Substitutions in a minibinder against glutamine amidotransferase

The binder covers a patch of glutamine amidotransferase made of two short stretches of strand, the loops around them and a little helix at one edge. The patch mixes prolines and small polar side chains with several acidic residues.

The target sequence is: MTARPPLIGVTSSEMRRDEAAISMTKAADPPHPEMALGMPYLRAIEAAGGIPVVLPPIGHDLAPRVLERLDGLCLSGGPDIDPPAYGAERHHELGPVEPALDEFEMTIVRQAVERGVPVLAICRGAQVLNVAFGGTLHQHLPEVSTDLDHRQHEPGTSPSHTVRTEPGSRVRELLGDSDQVPVNSFHHQAVDRIADGLRATAWAPDGTIEAIEGDGAGFVLGVQWHAETLVHLPEHAHLFAALVEAATAAAAVPAA

The starting binder, a helical design of 64 residues, is: MEEKYKRWLKIFVAILRNNKPKINIKYISFMSLLDSYEEKGGELTEEMLELEEEFVKLYEEKKR

Here is the predicted structure of the unmutated complex.
């Protein structure tokens, strides 16, 4: 008896409003916000053998119920986290924020970690993971690192710098037991103080934290780079394969 | 191991051919890959030595 392919929830990346709305709405319809998510997340999970489903930022009180239906969770990239969520005042370089997205994602990731549901968190998703458990962010990296522009000019399918990985870490093992791995970079914020129960496991050459993972037995991994656009490189595809493998194992065990 | 590192080294050479961003971090990244390969017991192949030579020439040209 084989378990069915696991169902992996992927959080939507952004909310598009009137000025960003496309021609799909008719002129007579009232305007409404639309959610968006890049297809590479979904393709990466499908290629790994999982069933991806998109999670819009509905009321956070529904997040535990949504999670009951999922075998794994992927937090996508997206806008900046609203600084009061990590006890900070807003920086003048802060980009657009989506508090409802913050609230939904932090609620669902807390529940996922508590219940042992596998989590892969990408870019903004890694920052959400850290903040959800009490960590903080650097709001604008150019103020703390002048040697590396973490907003690369190359396409997202191309790495722009390496990260070094921690010996014995899950991220090192998954990236082919590699101590140096090329990654892409499209962010101006990053993890600052690591939350209790998490640890940093990869760093950019300027010391910026690029990977975090849980201390426990469960699969909990956050990466600052956009692994979903690098899956043509086998080391990055392995991150999604590991999520699906962990979710498959969880699906085979009855829920407590 | 050899083919993975060749692929990565070629990526950084291509970056310097096509871009003029802050190149110091590209240099560090490229050299870190060479160091990592040798630390794992790899011997630099003729192609890897040629990629290093090309990368250093491009780096010195872009740095000026």
């Amino acid at each position: 008896m084989t378990a069915r392919p696991p169902l992996i929830g992927v959080t939507s990346s952004e909310m598009r409003r009137d000025e960003a709305a496309i021609s799909m709405t008719k002129a007579a319809d009232p305007p409404h916000p639309e959610m968006a998510l890049g297809m590479p997340y979904l393709r990466a999970i499908e290629a790994a053998g999982g069933i991806p489903v998109v999670l819009p930022p509905i009321g956070h009180d529904l997040a535990p119920r949504v999670l009951e239906r999922l075998d794994g969770l992927c937090l996508s990239g997206g806008p900046d986290i609203d600084p009061p969520a990590y006890g900070a005042e807003r920086h003048h370089e802060l980009g657009p924020v989506e508090p409802a997205l913050d609230e939904f994602e932090m609620t669902i990731v807390r529940q996922a970690v508590e219940r042992g549901v596998p989590v892969l968190a990408i870019c903004r998703g890694a920052q959400v993971l850290n903040v959800a458990f009490g960590g903080t962010l650097h709001q604008h990296l150019p103020e703390v690192s002048t040697d590396l522009d973490h907003r690369q000019h190359e396409p997202g399918t191309s790495p722009s710098h390496t990260v070094r990985t921690e010996p014995g870490s899950r991220v090192r093992e998954l990236l082919g037991d590699s101590d140096q791995v090329p990654v892409n970079s499209f962010h101006h914020q990053a993890v600052d103080r690591i939350a209790d129960g998490l640890r940093a496991t990869a760093w950019a050459p300027d010391g910026t934290i690029e990977a975090i993972e849980g201390d426990g037995a469960g699969f909990v991994l956050g990466v600052q780079w956009h692994a979903e656009t690098l899956v043509h490189l086998p080391e990055h595809a392995h991150l999604f394969a590991a999520l699906v493998e962990a979710a498959t194992a969880a699906a085979a065990v009855p829920a407590a | 191991m050899e083919e993975k590192y060749k692929r990565w080294l070629k990526i950084f050479v291509a970056i310097l051919r096509n871009n003029k961003p802050k190149i110091n971090i590209k240099y560090i990244s490229f050299m870190s890959l060479l160091d990592s390969y040798e630390e794992k017991g790899g011997e630099l192949t003729e192609e890897m030595l040629e990629l290093e030579e090309e990368f250093v020439k491009l780096y010195e040209e872009k740095k000026r």

All structures and binding outcomes here come from computation, not measurement. Each step modifies the reference, meaning the best design so far, and is compared with it.

At the start, the binder's first helix lays F12 against target S160, H161, T162 and P182, while R7 pairs with target E235. In its second helix, S29 hydrogen-bonds to target T162 and K26 forms a salt bridge with target E154.

The first step changes the binder by P21K, in the loop between these helices. What follows for predicted binding is a large enhancement. Lysine rests against target H153, as proline did. Elsewhere, binder N19 gains a hydrogen bond to target E154 and binder I25 reaches target H161, while binder W8 loses its hydrogen bond to target E235 and binder K26 its packing against target S160. Removing the rigid proline may let the loop and its neighbours settle better. This variant becomes the reference.

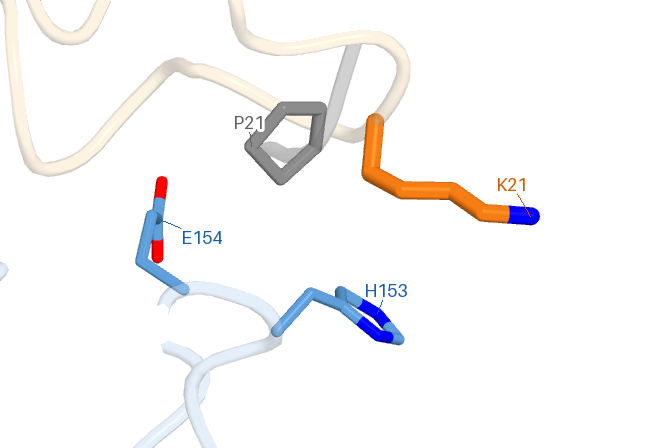
P21K beside target H153 and E154, with the old side chain gray, the new one orange and target residues blue. Here and below, any dashes link polar atoms that lie close in one sampled model; the description keeps to bonds found in a majority of the models.

Predicted binding after K4R and W8D in the first helix, with S32L in the second, is improved. R4 keeps the hydrogen bond to target S178, bonds to the backbone of L175 instead of G176, and adds a salt bridge with E235. D8 still touches target P182 but puts a negative charge near E235. Position 32 shifts its packing from target Q180 to P205, and binder R7 gains contact with target L233. The new salt bridge and nonpolar contacts may outweigh the repulsion, though their effects cannot be separated. All three substitutions are carried forward.

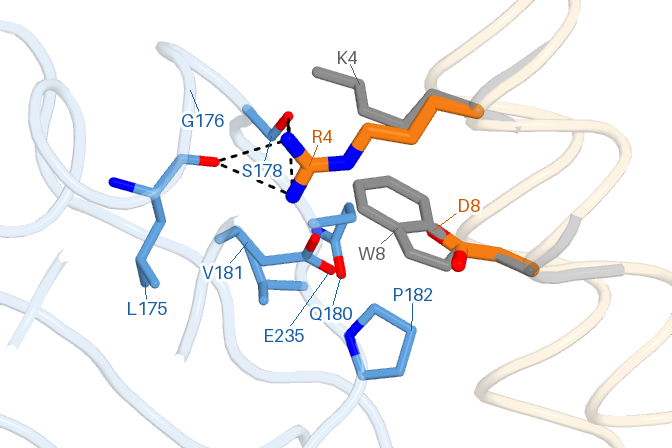
K4R and W8D, with target residues including L175, S178, P182 and E235.

As far as modelled binding goes, combining K20D, I28K and E39K is beneficial. Loop position 20 has no lasting contact with the target before or after. In the second helix, K28 lies against target P205 as isoleucine did, and E39K removes a negative charge from beside target D179 without forming a stable new contact. Relief of that repulsion is one plausible contribution. The reference takes all three.

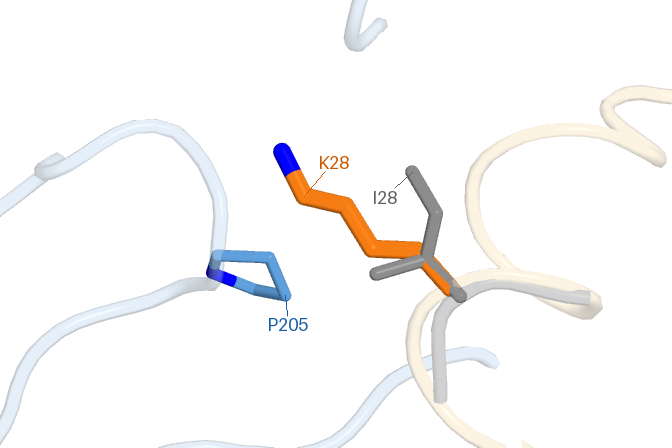
I28K next to target P205.

Incorporating F12L, K21Q and L32I is expected to reduce affinity sharply. Q21 still meets target H153, and I32 keeps the contacts with target Q180 and P205 that leucine now has. L12, however, holds none of the phenylalanine's contacts with the target strands, and the binder also loses the salt bridge from K22 to target D149 and a hydrogen bond from S29 to target T162. The missing aromatic ring is the likeliest cause, although it is not tested alone. The reference stands.

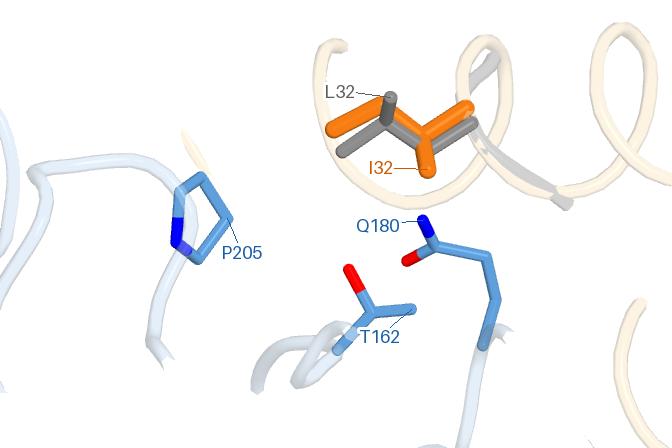
L32I among target T162, Q180 and P205.

Together, R4M, D8E and K28Y greatly weaken predicted binding, and the variant cannot be placed reliably on the target. Methionine cannot reproduce the salt bridge from R4 to target E235, and a longer acid at position 8 could approach that same glutamate more closely. Tyrosine also brings more bulk to target P205. These are inferences from the reference, which is retained.

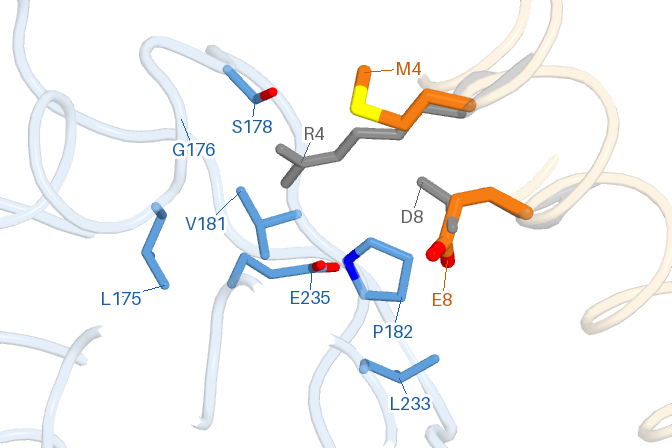
R4M and D8E overlaid on the reference pose, near target L175, S178, P182 and E235.

The next step introduces D8N, K22L and L33F. The computed result is a severe impairment of binding, with no dependable bound arrangement. In the reference, loop residue K22 pairs with target D149 and hydrogen-bonds to H153 and the R151 backbone, which a leucine side chain cannot do. Phenylalanine may crowd the place where L33 meets target T162 and Q180, while N8 would remove a repulsion with target E235. The cause is unresolved, and none of the three is kept.

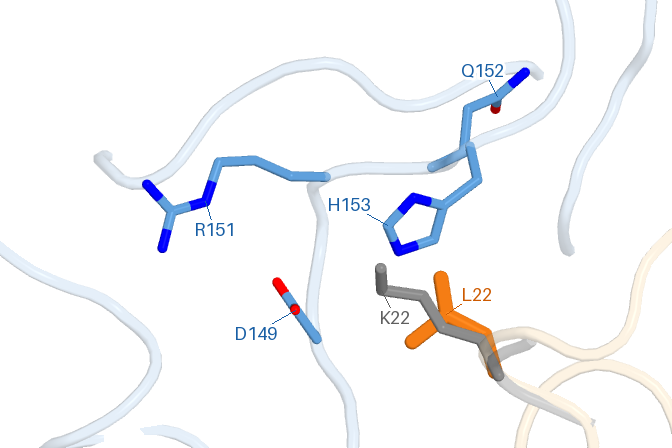
K22L overlaid on the reference pose, with target D149, R151, Q152 and H153.

Modelled binding after I11M, I25F and S29N is much reduced. M11 keeps target P159 and adds L233, F25 keeps target L148 and H161 and adds P205, and N29 preserves the hydrogen bonds to target T162. Binder L33 leaves target Q180, and binder K40 comes near the like charge of target R172. The contacts hardly explain so large a drop, though bigger side chains may strain a close fit. The reference is unchanged.

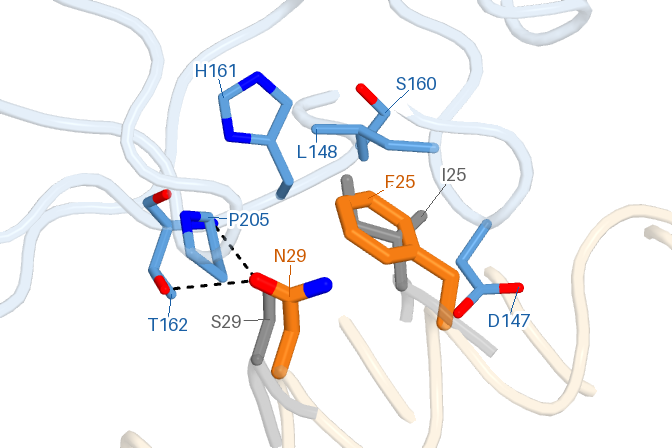
S29N and I25F, with target residues including L148, H161, T162 and P205.

For predicted binding, the pair F12T and S36Q is strongly detrimental, leaving no trustworthy model of the complex. Threonine is probably too small to span the strand surface under F12, and glutamine may be too long to reproduce the hydrogen bond from S36 to target D179. The result fits a need for the ring at position 12 without isolating it. Both substitutions are dropped.

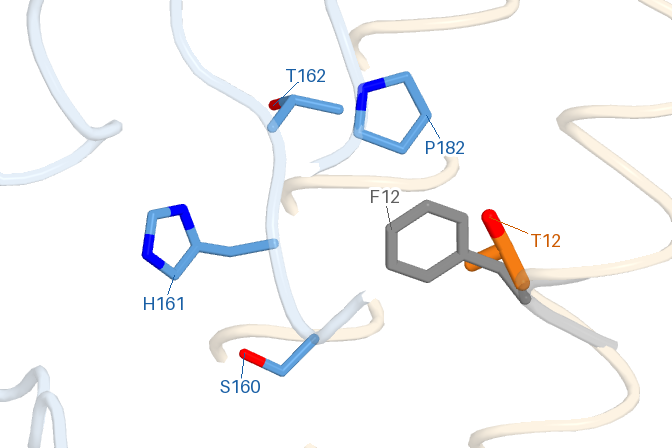
F12T overlaid on the reference pose, against target S160, H161, T162 and P182.

Incorporating R4Q, N19Y and K22S is predicted to reduce affinity. Q4 gives up the arginine's hydrogen bonds and salt bridge and only grazes target E235. S22 likewise keeps just a faint contact with target D149, while Y19 adds target H153 to the existing contact with E154. The added packing apparently does not make up for the lost polar interactions, and the reference stays.

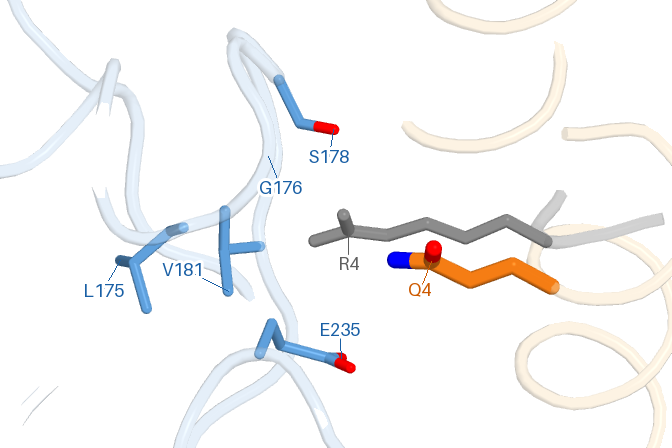
R4Q near target L175, G176, S178, V181 and E235.

R4K, N19K and L33N together weaken computed binding by a wide margin, and the binder's position becomes uncertain. Lysine at position 4 is compatible with a bound model in the starting design, so it seems an incomplete explanation. N33 puts a polar group where leucine packs against target T162 and Q180, and K19 alters the loop beside target E154. Any of these may contribute, and none is carried forward.

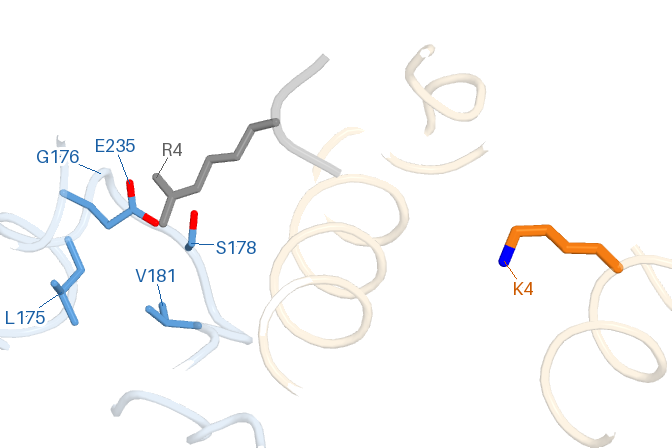
R4K overlaid on the reference pose, near target L175, S178 and E235.

The binder is next changed by K22G and K40Q, and predicted binding is enhanced. G22 gives up the lysine's contacts with target D149, R151 and H153. In the second helix, Q40 hydrogen-bonds to target D179, replacing a salt bridge to that residue and a bond to the D177 backbone. Binder R4 and S29 also lose hydrogen bonds to target S178 and T162, respectively. The contacts do not explain the gain, though glycine may ease the loop's conformation. Since the K22 contacts can be spared here, their loss alone is a doubtful explanation for the earlier results with leucine and serine. Both substitutions enter the reference.

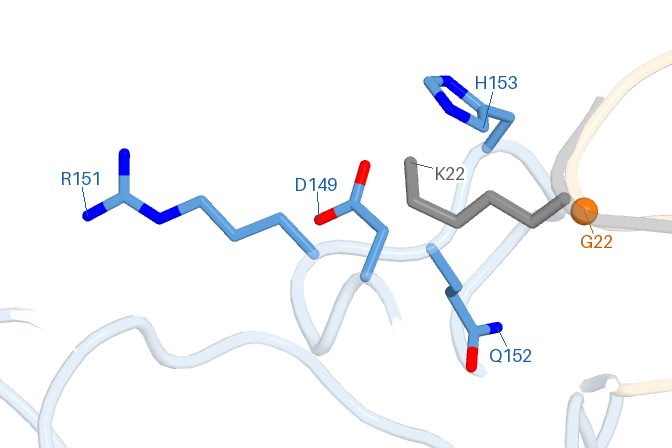
K22G beside target D149, R151, Q152 and H153.

Predicted binding after V56E is essentially unchanged. This position lies in the third helix, where neither side chain makes lasting contact with the target, which probably explains the tolerance. The reference keeps valine.

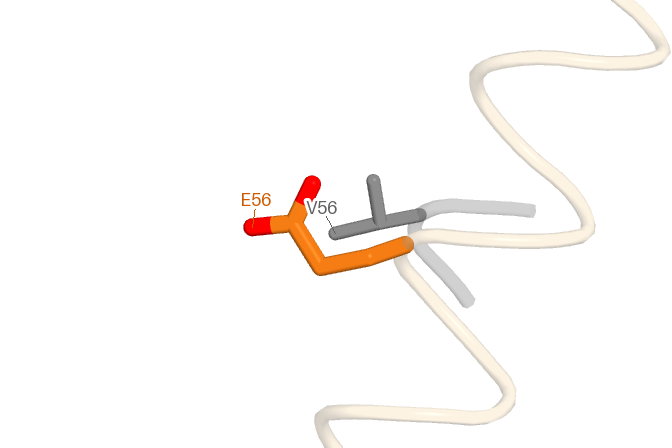
V56E, with no target residue near enough to draw.

As far as computed binding goes, the set I25V, L33I and E52K is about neutral. The shorter V25 keeps target L148 but loses H161 and P205, and I33 keeps target T162 but loses Q180. Binder Q40 also loses its bond to target D179, while position 52, in the third helix, stays out of the interface. These contacts appear to have some slack, but the variant is not adopted.

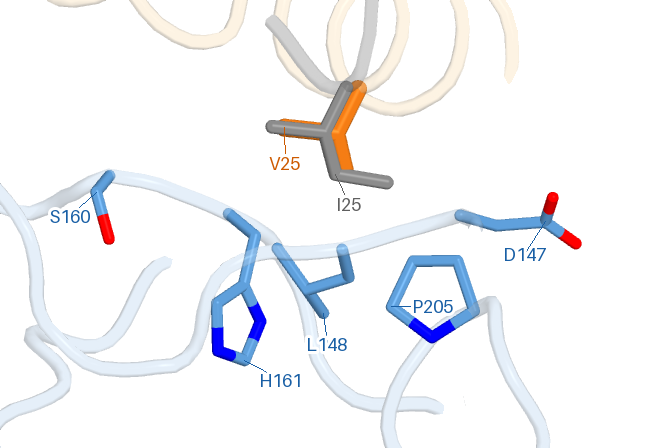
I25V, with target residues including L148, H161 and P205.

Incorporating I15A in the first helix is not expected to alter affinity appreciably. Isoleucine packs against target E154, whereas alanine only brushes E154 and P159, and binder I11 gains contact with target L233. A large side chain seems unnecessary here. The reference retains I15.

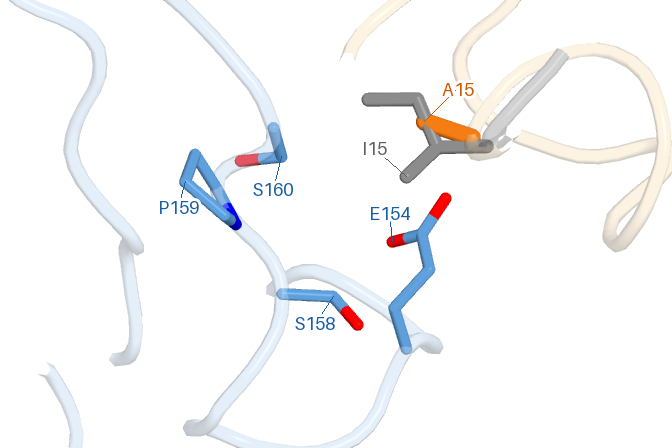
I15A near target E154, S158, P159 and S160.

L44I leaves modelled binding about where it was. The residue sits in the loop after the second helix, and neither isomer engages the target steadily, so little effect is reasonable. The reference keeps leucine.

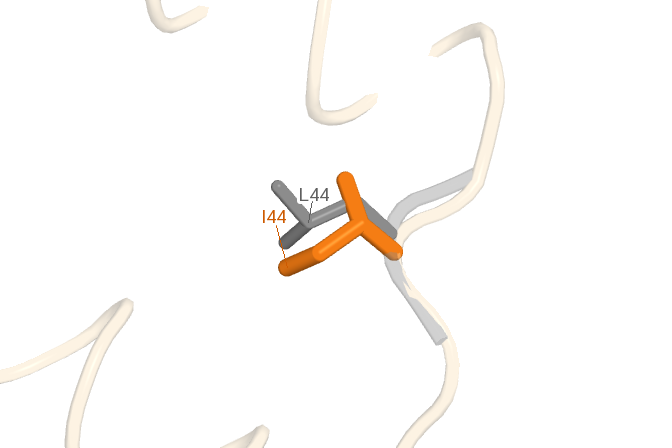
L44I, with no target residue close enough to show.

The best design overall is the reference established by K22G and K40Q, which also carries K4R, W8D, K20D, P21K, I28K, S32L and E39K. Its predicted binding is far better than the starting design's, and its interface is modelled with confidence.

Its sequence is: MEERYKRDLKIFVAILRNNDKGINIKYKSFMLLLDSYEKQGGELTEEMLELEEEFVKLYEEKKR

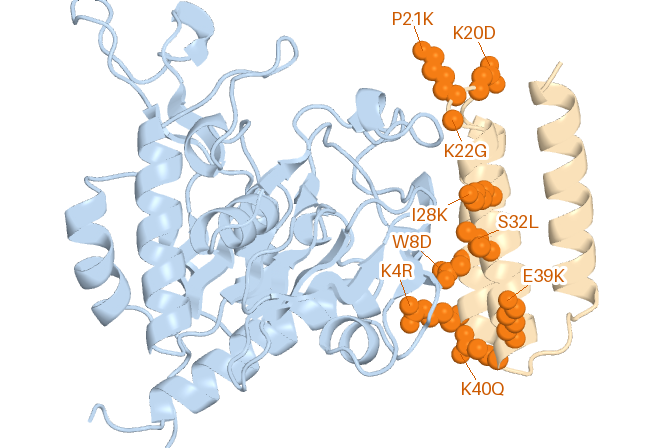
The final complex, with the target pale blue, the binder pale orange and side chains that differ from the start as orange spheres.

Against this target, the predictions favor an aromatic ring at binder position 12, covering target S160, H161, T162 and P182. They favor small hydrogen-bonding residues at 29 and 36, facing target T162 and D179, and aliphatic residues at 25 and 33. Positive side chains at binder 4 and 7 pair with target E235, with arginine favored at 4, and K26 pairs with target E154. In the binder's first loop, lysine in place of proline at 21 is the one gain traced to a single substitution, and glycine at 22 accompanies another. The predictions argue against shrinking F12, removing the charge at 4, enlarging 25, 29 or 33, making 33 polar, or leaving an acid beside target D179, although each of these lessons rests on substitutions made in combination.